The starting design was a 67-residue helical minibinder modelled against a bacterial DUF3168 domain-containing protein. All structures and binding effects described here were computed, and none was measured.

Target sequence: MAKIKEILEQSGHPAARLVWKVKKGQEKPATYYTFQRITRQPALVADDEVKEEAETYLVRIITKCDFEALVDKTVKNLRAAGYGVTSVDQESYEEATGYWIVPITTQIIKE

Starting design: YRSVEELYKNPDFKEIVREFYYGPSDNYEYLFEQFRDRGFLKSYRSFEDIAFQGFFLLEEEEAKENQ

Co-folded model of the target and the binder:
């Protein structure tokens, strides 16, 4: 858990689980990450696959700036830390806030 | 409910989301318990997804108010 936050922050930008919480009236960073665990079958109690051997995260790059270089650096940092990068999804733009959002799916095998 | 947009109209859900968003705590297990106890959790939609979309709707609402 804490390790993915630290890996993402190697880019020089802050990371938070699920949401960047702000005090009312203050702005979020111009660039930040969110991350969350992915539970693909949330009601599944028993799975023949050992889910605890692979931890999958949804990482979002959230930025008001150009994002292509940051995507490349983020993927590089994840891979250097032993994470597999399954996908980098299509960017979207949130017009109400002015942020680009780039989702990245990444995973690590745990013992 | 059929979507988190619909759920966001429920004043209890909206207040719980706002209290967490503006509050000092990162206790996501307490947030989960509040969602569970009020029947906001679905078997086909994860807590994380419901929470994320609730926060997204709050942020969207706040952004429109600042236009």
């Amino acid at each position: 858990m804490a390790k993915i936050k630290e890996i993402l922050e190697q880019s020089g930008h802050p990371a938070a689980r699920l949401v960047w919480k702000v005090k009312k009236g203050q702005e979020k960073p111009a660039t930040y990450y969110t991350f969350q665990r992915i539970t693909r079958q949330p009601a599944l109690v028993a799975d023949d696959e050992v889910k605890e051997e692979a931890e999958t995260y949804l990482v979002r790059i959230i930025t008001k700036c150009d994002f292509e270089a940051l995507v490349d650096k983020t993927v590089k940092n994840l891979r250097a830390a032993g994470y597999g990068v399954t996908s980098v999804d299509q960017e979207s733009y949130e017009e109400a806030t002015g942020y680009w959002i780039v989702p990245i799916t990444t995973q690590i095998i745990k013992e | 409910y059929r979507s988190v947009e619909e759920l966001y109209k429920n004043p209890d859900f909206k207040e719980i989301v706002r209290e967490f968003y503006y509050g000092p705590s990162d206790n996501y297990e307490y947030l989960f318990e509040q969602f569970r106890d009020r029947g906001f959790l679905k078997s086909y939609r994860s807590f994380e997804d419901i929470a994320f979309q609730g926060f997204f709707l709050l942020e969207e609402e706040e952004a429109k108010e600042n236009q």

The binder's fourth helix lay across the target's strands and neighbouring loops. In its middle, F52, F55 and F56 rested against target R60, V19 and E94, respectively. On either side, binder E48 and E59 formed salt bridges with target R17 and K28, and farther along, binder A63 met target A96 and T97.

A second patch gripped the target loop running from L18 to V22. Binder F20, G23 and S25 hydrogen-bonded through their backbones to target K21, whose charge was paired with binder D26. Nearby, binder Y21 lay against target V19 and V22, and binder Y28 against target R17 and L18.

## Mutant 1: F52W

With F52W, the modelled complex seemed more tightly bound than the starting one. Phenylalanine at this fourth-helix position had contacted only target R60. Tryptophan kept that contact and also reached target L18 and I101, while binder F56 gained contact with the same isoleucine. The larger indole ring probably covered this partly nonpolar surface more fully. F52W became the baseline.

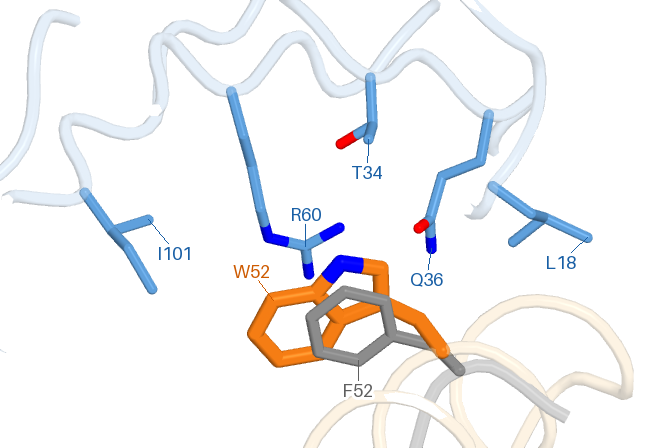
F52W beside target L18, R60 and I101, with the old side chain in gray, the new one in orange and target residues in blue. The close-ups each come from a single predicted structure, whose polar contacts are dashed; the text counts only contacts that most of the models share.

## Mutant 2: F56R

F56R was predicted to be highly favorable for binding. One helical turn beyond binder W52, phenylalanine had lain against target E94 and I101. Arginine instead formed a salt bridge with target E94 and a hydrogen bond to target Y32, suggesting that this site suited a positive hydrogen-bond donor better than a nonpolar ring. Binder W52 also gained contacts with target T34 and I62. The baseline became F52W/F56R.

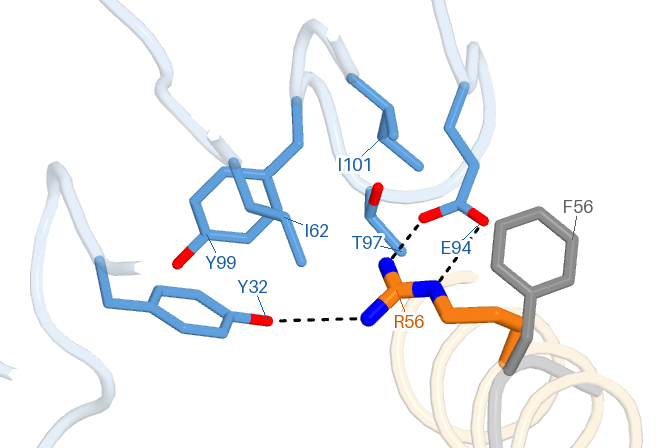
F56R among target Y32, E94 and I101.

## Mutant 3: R56H

For the R56H variant, predicted affinity fell far below the baseline. Histidine still hydrogen-bonded to target E94, but the salt bridge and the bond to target Y32 disappeared. Being shorter and mostly uncharged at neutral pH, it probably could not serve both partners. Arginine was retained.

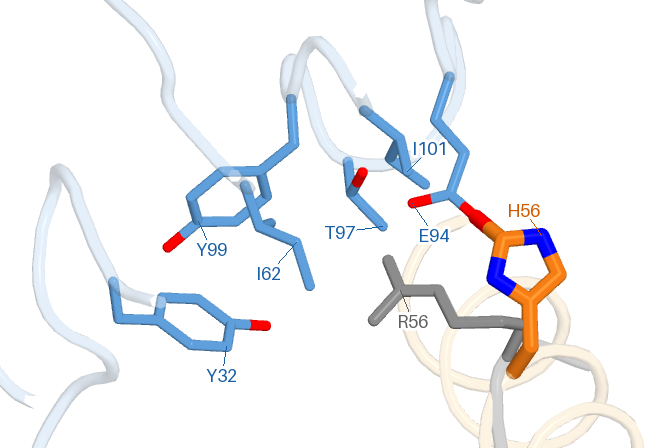
R56H with target Y32, E94 and Y99.

## Mutant 4: R56M

The R56M change greatly hurt computed binding. Methionine only grazed target E94 and I101, replacing neither of arginine's polar interactions, and binder E48 lost its contacts with target R17 and L18. A long, flexible side chain was apparently insufficient without the charged tip, and the change was dropped.

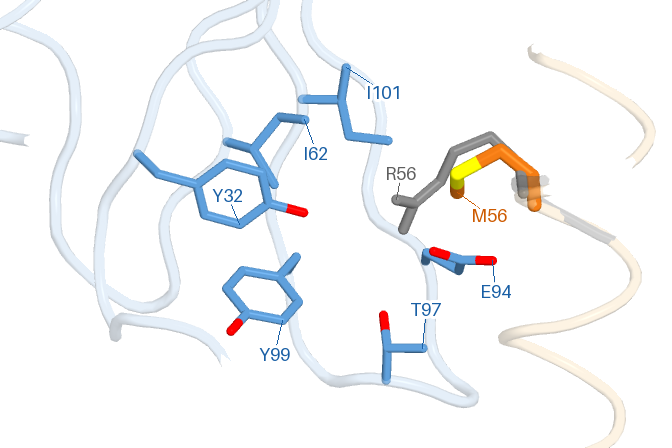
R56M near target Y32, E94 and I101.

## Mutant 5: E48Y

E48Y rendered the binder less potent in the prediction. Glutamate, in the fourth helix, had formed a salt bridge with target R17 and touched target L18 and Q36. Tyrosine kept the leucine contact and hydrogen-bonded to the arginine, but a neutral bond was probably a poor exchange for a charge pair. The baseline kept glutamate.

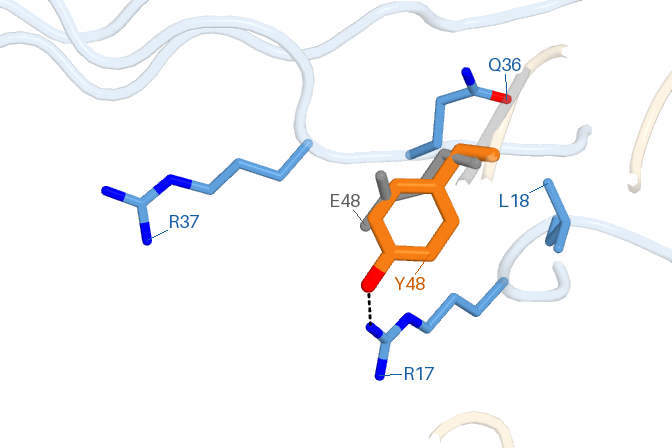
E48Y beside target R17, L18 and Q36.

## Mutant 6: A51L

With A51L, the modelled complex seemed more loosely bound. Alanine at this fourth-helix position only brushed target L18, and leucine did no more despite its added bulk. The contacts did not explain the decline, and alanine stayed.

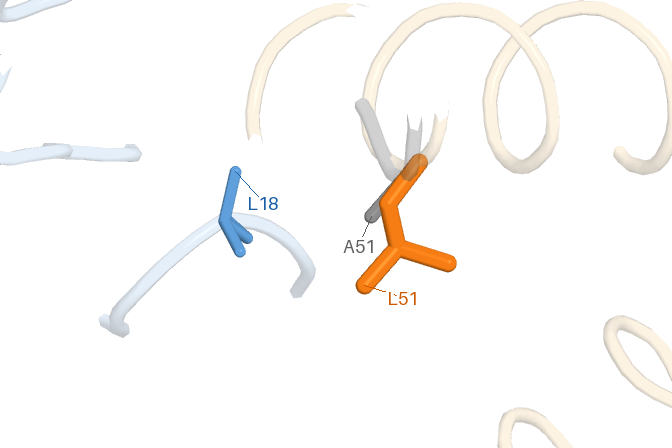
A51L next to target L18.

## Mutant 7: F20Q

F20Q was unfavorable for predicted binding. In the second helix, phenylalanine had both packed against target K21 and hydrogen-bonded to it through the backbone. Glutamine preserved only the bond, and binder Y21 lost contact with target V22. Lysine has a long hydrocarbon stem, which the ring may have covered better than a polar amide could. The change was set aside.

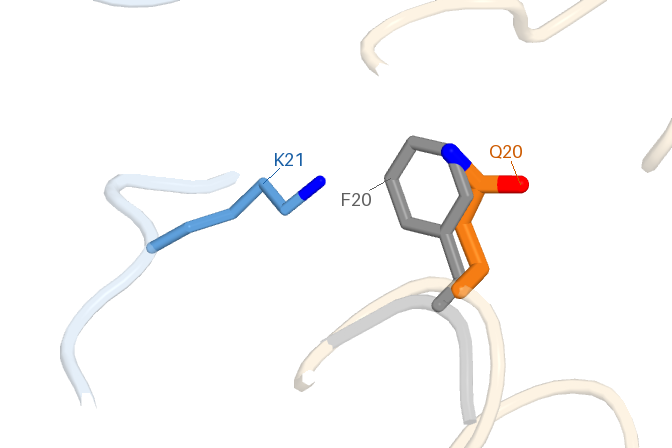
F20Q next to target K21.

## Mutant 8: F20Y

For the F20Y variant, computed affinity fell relative to the baseline. Tyrosine kept both interactions with target K21 and added contact with target V19, while binder Y21 gained a backbone hydrogen bond with target V22. However, binder D26 lost its salt bridge to target K21, and binder Y28 its bond to the backbone of target R17. These losses may have outweighed the gains. Phenylalanine remained.

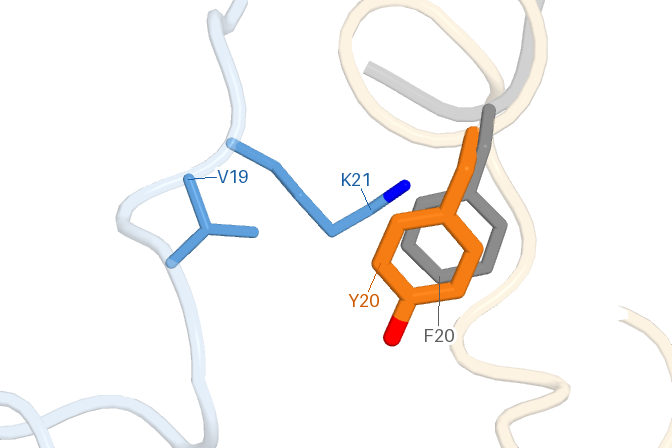
F20Y with target V19 and K21.

## Mutant 9: G23A

The G23A change was predicted to help binding. This loop position kept its backbone hydrogen bond to target K21, and binder Y21 lost contact with target V22, so the contacts offered no clear explanation. Alanine allows fewer backbone conformations than glycine and may have steadied the loop. The baseline became G23A/F52W/F56R.

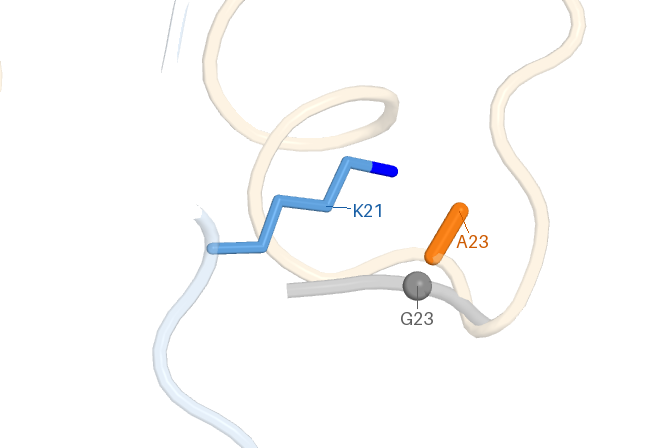
G23A beside target K21.

## Mutant 10: R56T

R56T was predicted to render the binder far less potent. Threonine scarcely reached target E94, giving up both the salt bridge and the hydrogen bond to target Y32. Farther along the helix, binder E60 and A63 lost contacts too. Like histidine and methionine, threonine lacked arginine's combination of reach and charge, the likely reason for the decline. The baseline stood.

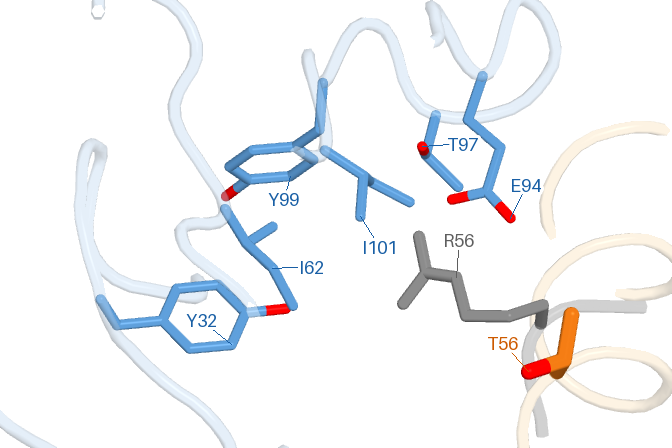
R56T among target Y32, E94 and T97.

## Mutant 11: E59M

With E59M, the modelled complex seemed much more loosely bound. Methionine lay against target V19 and K28 but could not reproduce glutamate's salt bridge to that lysine. A turn away in the fourth helix, binder R56 also lost its bond to target Y32. Extra nonpolar contact apparently did not repay these polar losses, and glutamate was kept.

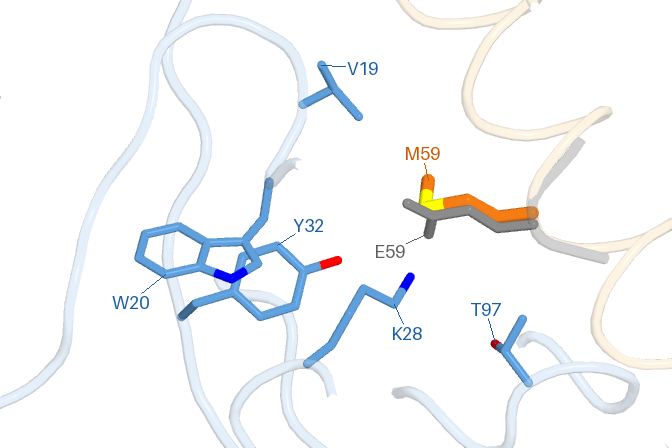
E59M near target V19, K28 and Y32.

## Mutant 12: F20Q with A23 present

F20Q, now made on the baseline containing G23A, was strongly unfavorable for predicted binding. Again the backbone bond to target K21 survived while the packing disappeared, and this time binder D49 lost a hydrogen bond to target Q36. The penalty was larger than before, suggesting that the cost of a change depended on its background. It was not carried forward.

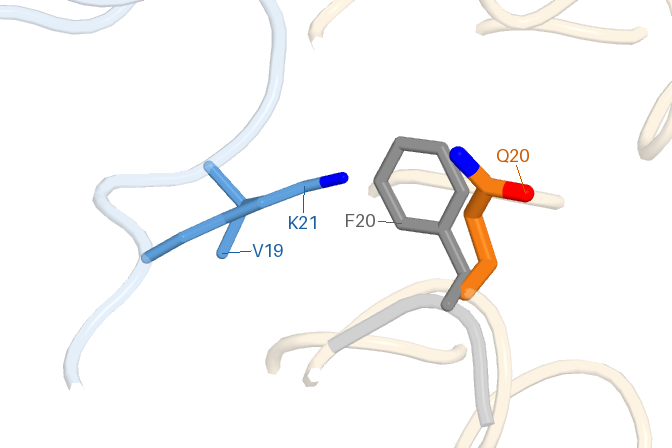
F20Q with target V19 and K21.

## Mutant 13: E48Y with A23 present

For the E48Y variant of this baseline, expected affinity fell steeply. Tyrosine once more replaced the salt bridge to target R17 with a hydrogen bond, keeping contact with target L18 but not Q36. A decline in both backgrounds strengthened the inference that negative charge mattered here. Glutamate stayed.

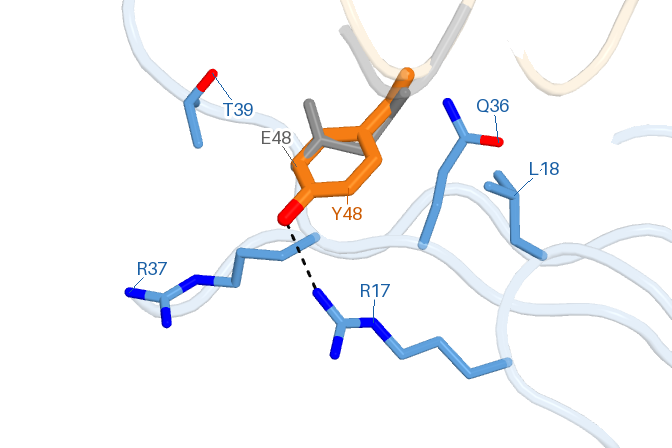
E48Y among target R17, L18, Q36 and R37.

## Mutant 14: A51Y

The A51Y change severely hurt predicted binding and was discarded. Alanine had made only glancing contact with target L18, and the tyrosine variant could not be placed reliably on the target, leaving its contacts unknown. Together with A51L, the result suggested that this position tolerated bulk poorly.

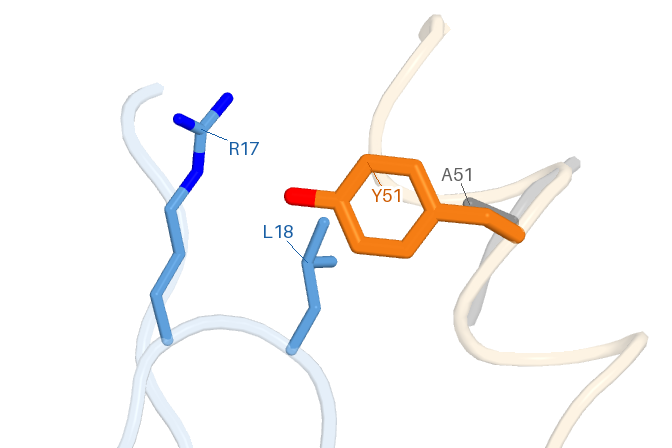
A51Y, laid onto the baseline's pose, beside target R17 and L18.

## Mutant 15: S25D

S25D left the binder about as potent as the baseline in the prediction. Aspartate preserved this loop position's hydrogen bond to target K21, which came from the backbone and so did not require serine. The added charge found no target partner, and the baseline was unchanged.

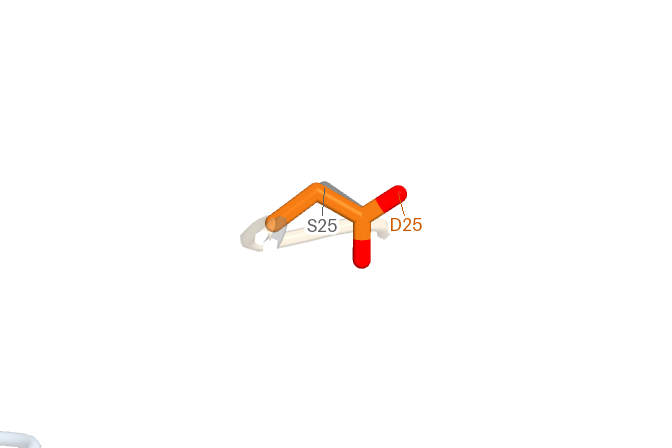
S25D, with no target residue close enough to be drawn.

## Mutant 16: F55G

With F55G, the modelled complex seemed far more loosely bound. Phenylalanine had covered target L18 and V19, whereas glycine made no lasting contact. New interactions from binder Y21 and Y22 to the same target loop did not compensate. Removing the ring probably exposed a hydrophobic patch, and glycine may also have weakened the fourth helix. Phenylalanine was retained.

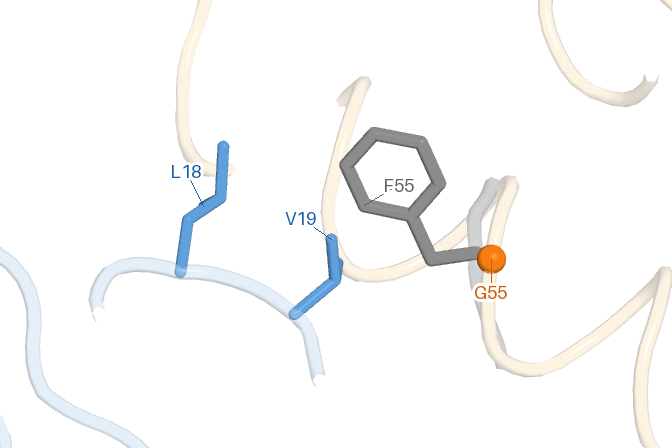
F55G opposite target L18 and V19.

## Mutant 17: S25W

S25W was roughly neutral for computed binding. Even tryptophan maintained the backbone bond to target K21 without adding a contact. With serine, aspartate and tryptophan faring alike, this loop side chain probably pointed away from the target. The baseline kept serine.

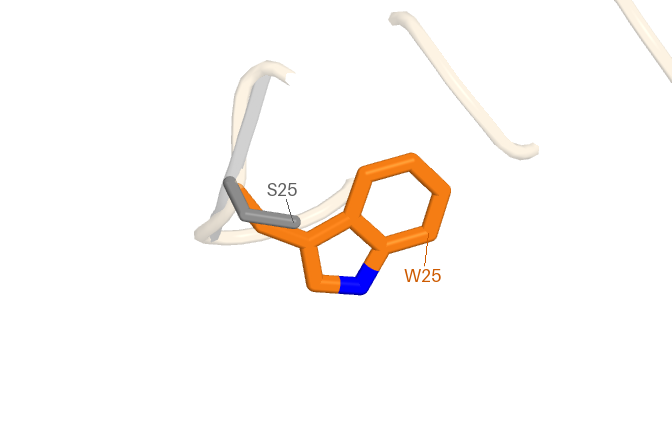
S25W, with no target residue near enough to appear.

## Mutant 18: W52D

For the W52D variant, predicted affinity fell sharply from the baseline. Tryptophan had spanned target L18, R60 and I101, but no dependable binding arrangement emerged for aspartate. Although an acid could in principle pair with the arginine, the order of tryptophan over phenylalanine and aspartate suggested that broad packing mattered more here. Tryptophan stayed.

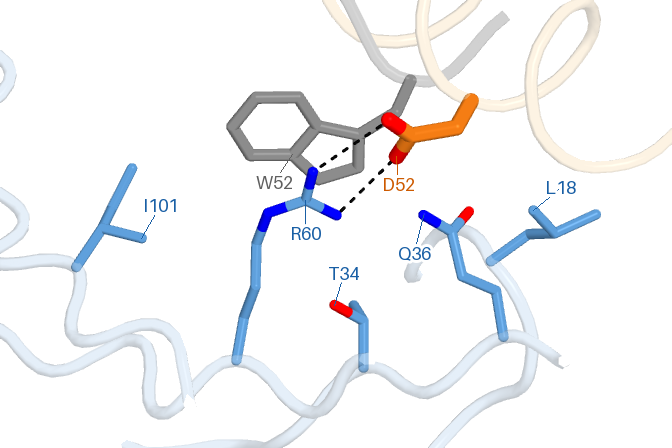
W52D with target L18, R60 and I101.

## The best design and the target's preferences

The best design overall was G23A/F52W/F56R. It had a confidently modelled interface and was predicted to bind far better than the starting design.

Final sequence: YRSVEELYKNPDFKEIVREFYYAPSDNYEYLFEQFRDRGFLKSYRSFEDIAWQGFRLLEEEEAKENQ

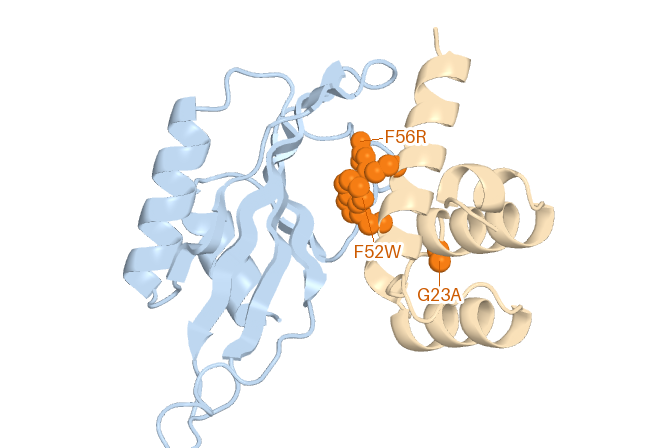
The whole final complex, with the target in pale blue, the binder in pale orange and the side chains of binder A23, W52 and R56 as orange spheres.

The predictions favored a fourth helix with an aromatic centre surrounded by complementary charges. The centre called for large rings: binder W52 across target L18, R60 and I101, and binder F55 over target L18 and V19. Around them, binder E48 paired with target R17, binder E59 with target K28, and binder R56 with both target E94 and Y32. Arginine far outperformed every other residue tried at position 56.

Around target K21, the predictions favored backbone hydrogen bonds supported by the acidic binder D26, with phenylalanine at binder position 20 and alanine at 23. Binder position 25 accepted very different side chains. The changes to avoid, by these predictions, were neutralizing the salt bridges, removing the rings at binder positions 52 and 55, enlarging binder A51, and making binder F20 more polar.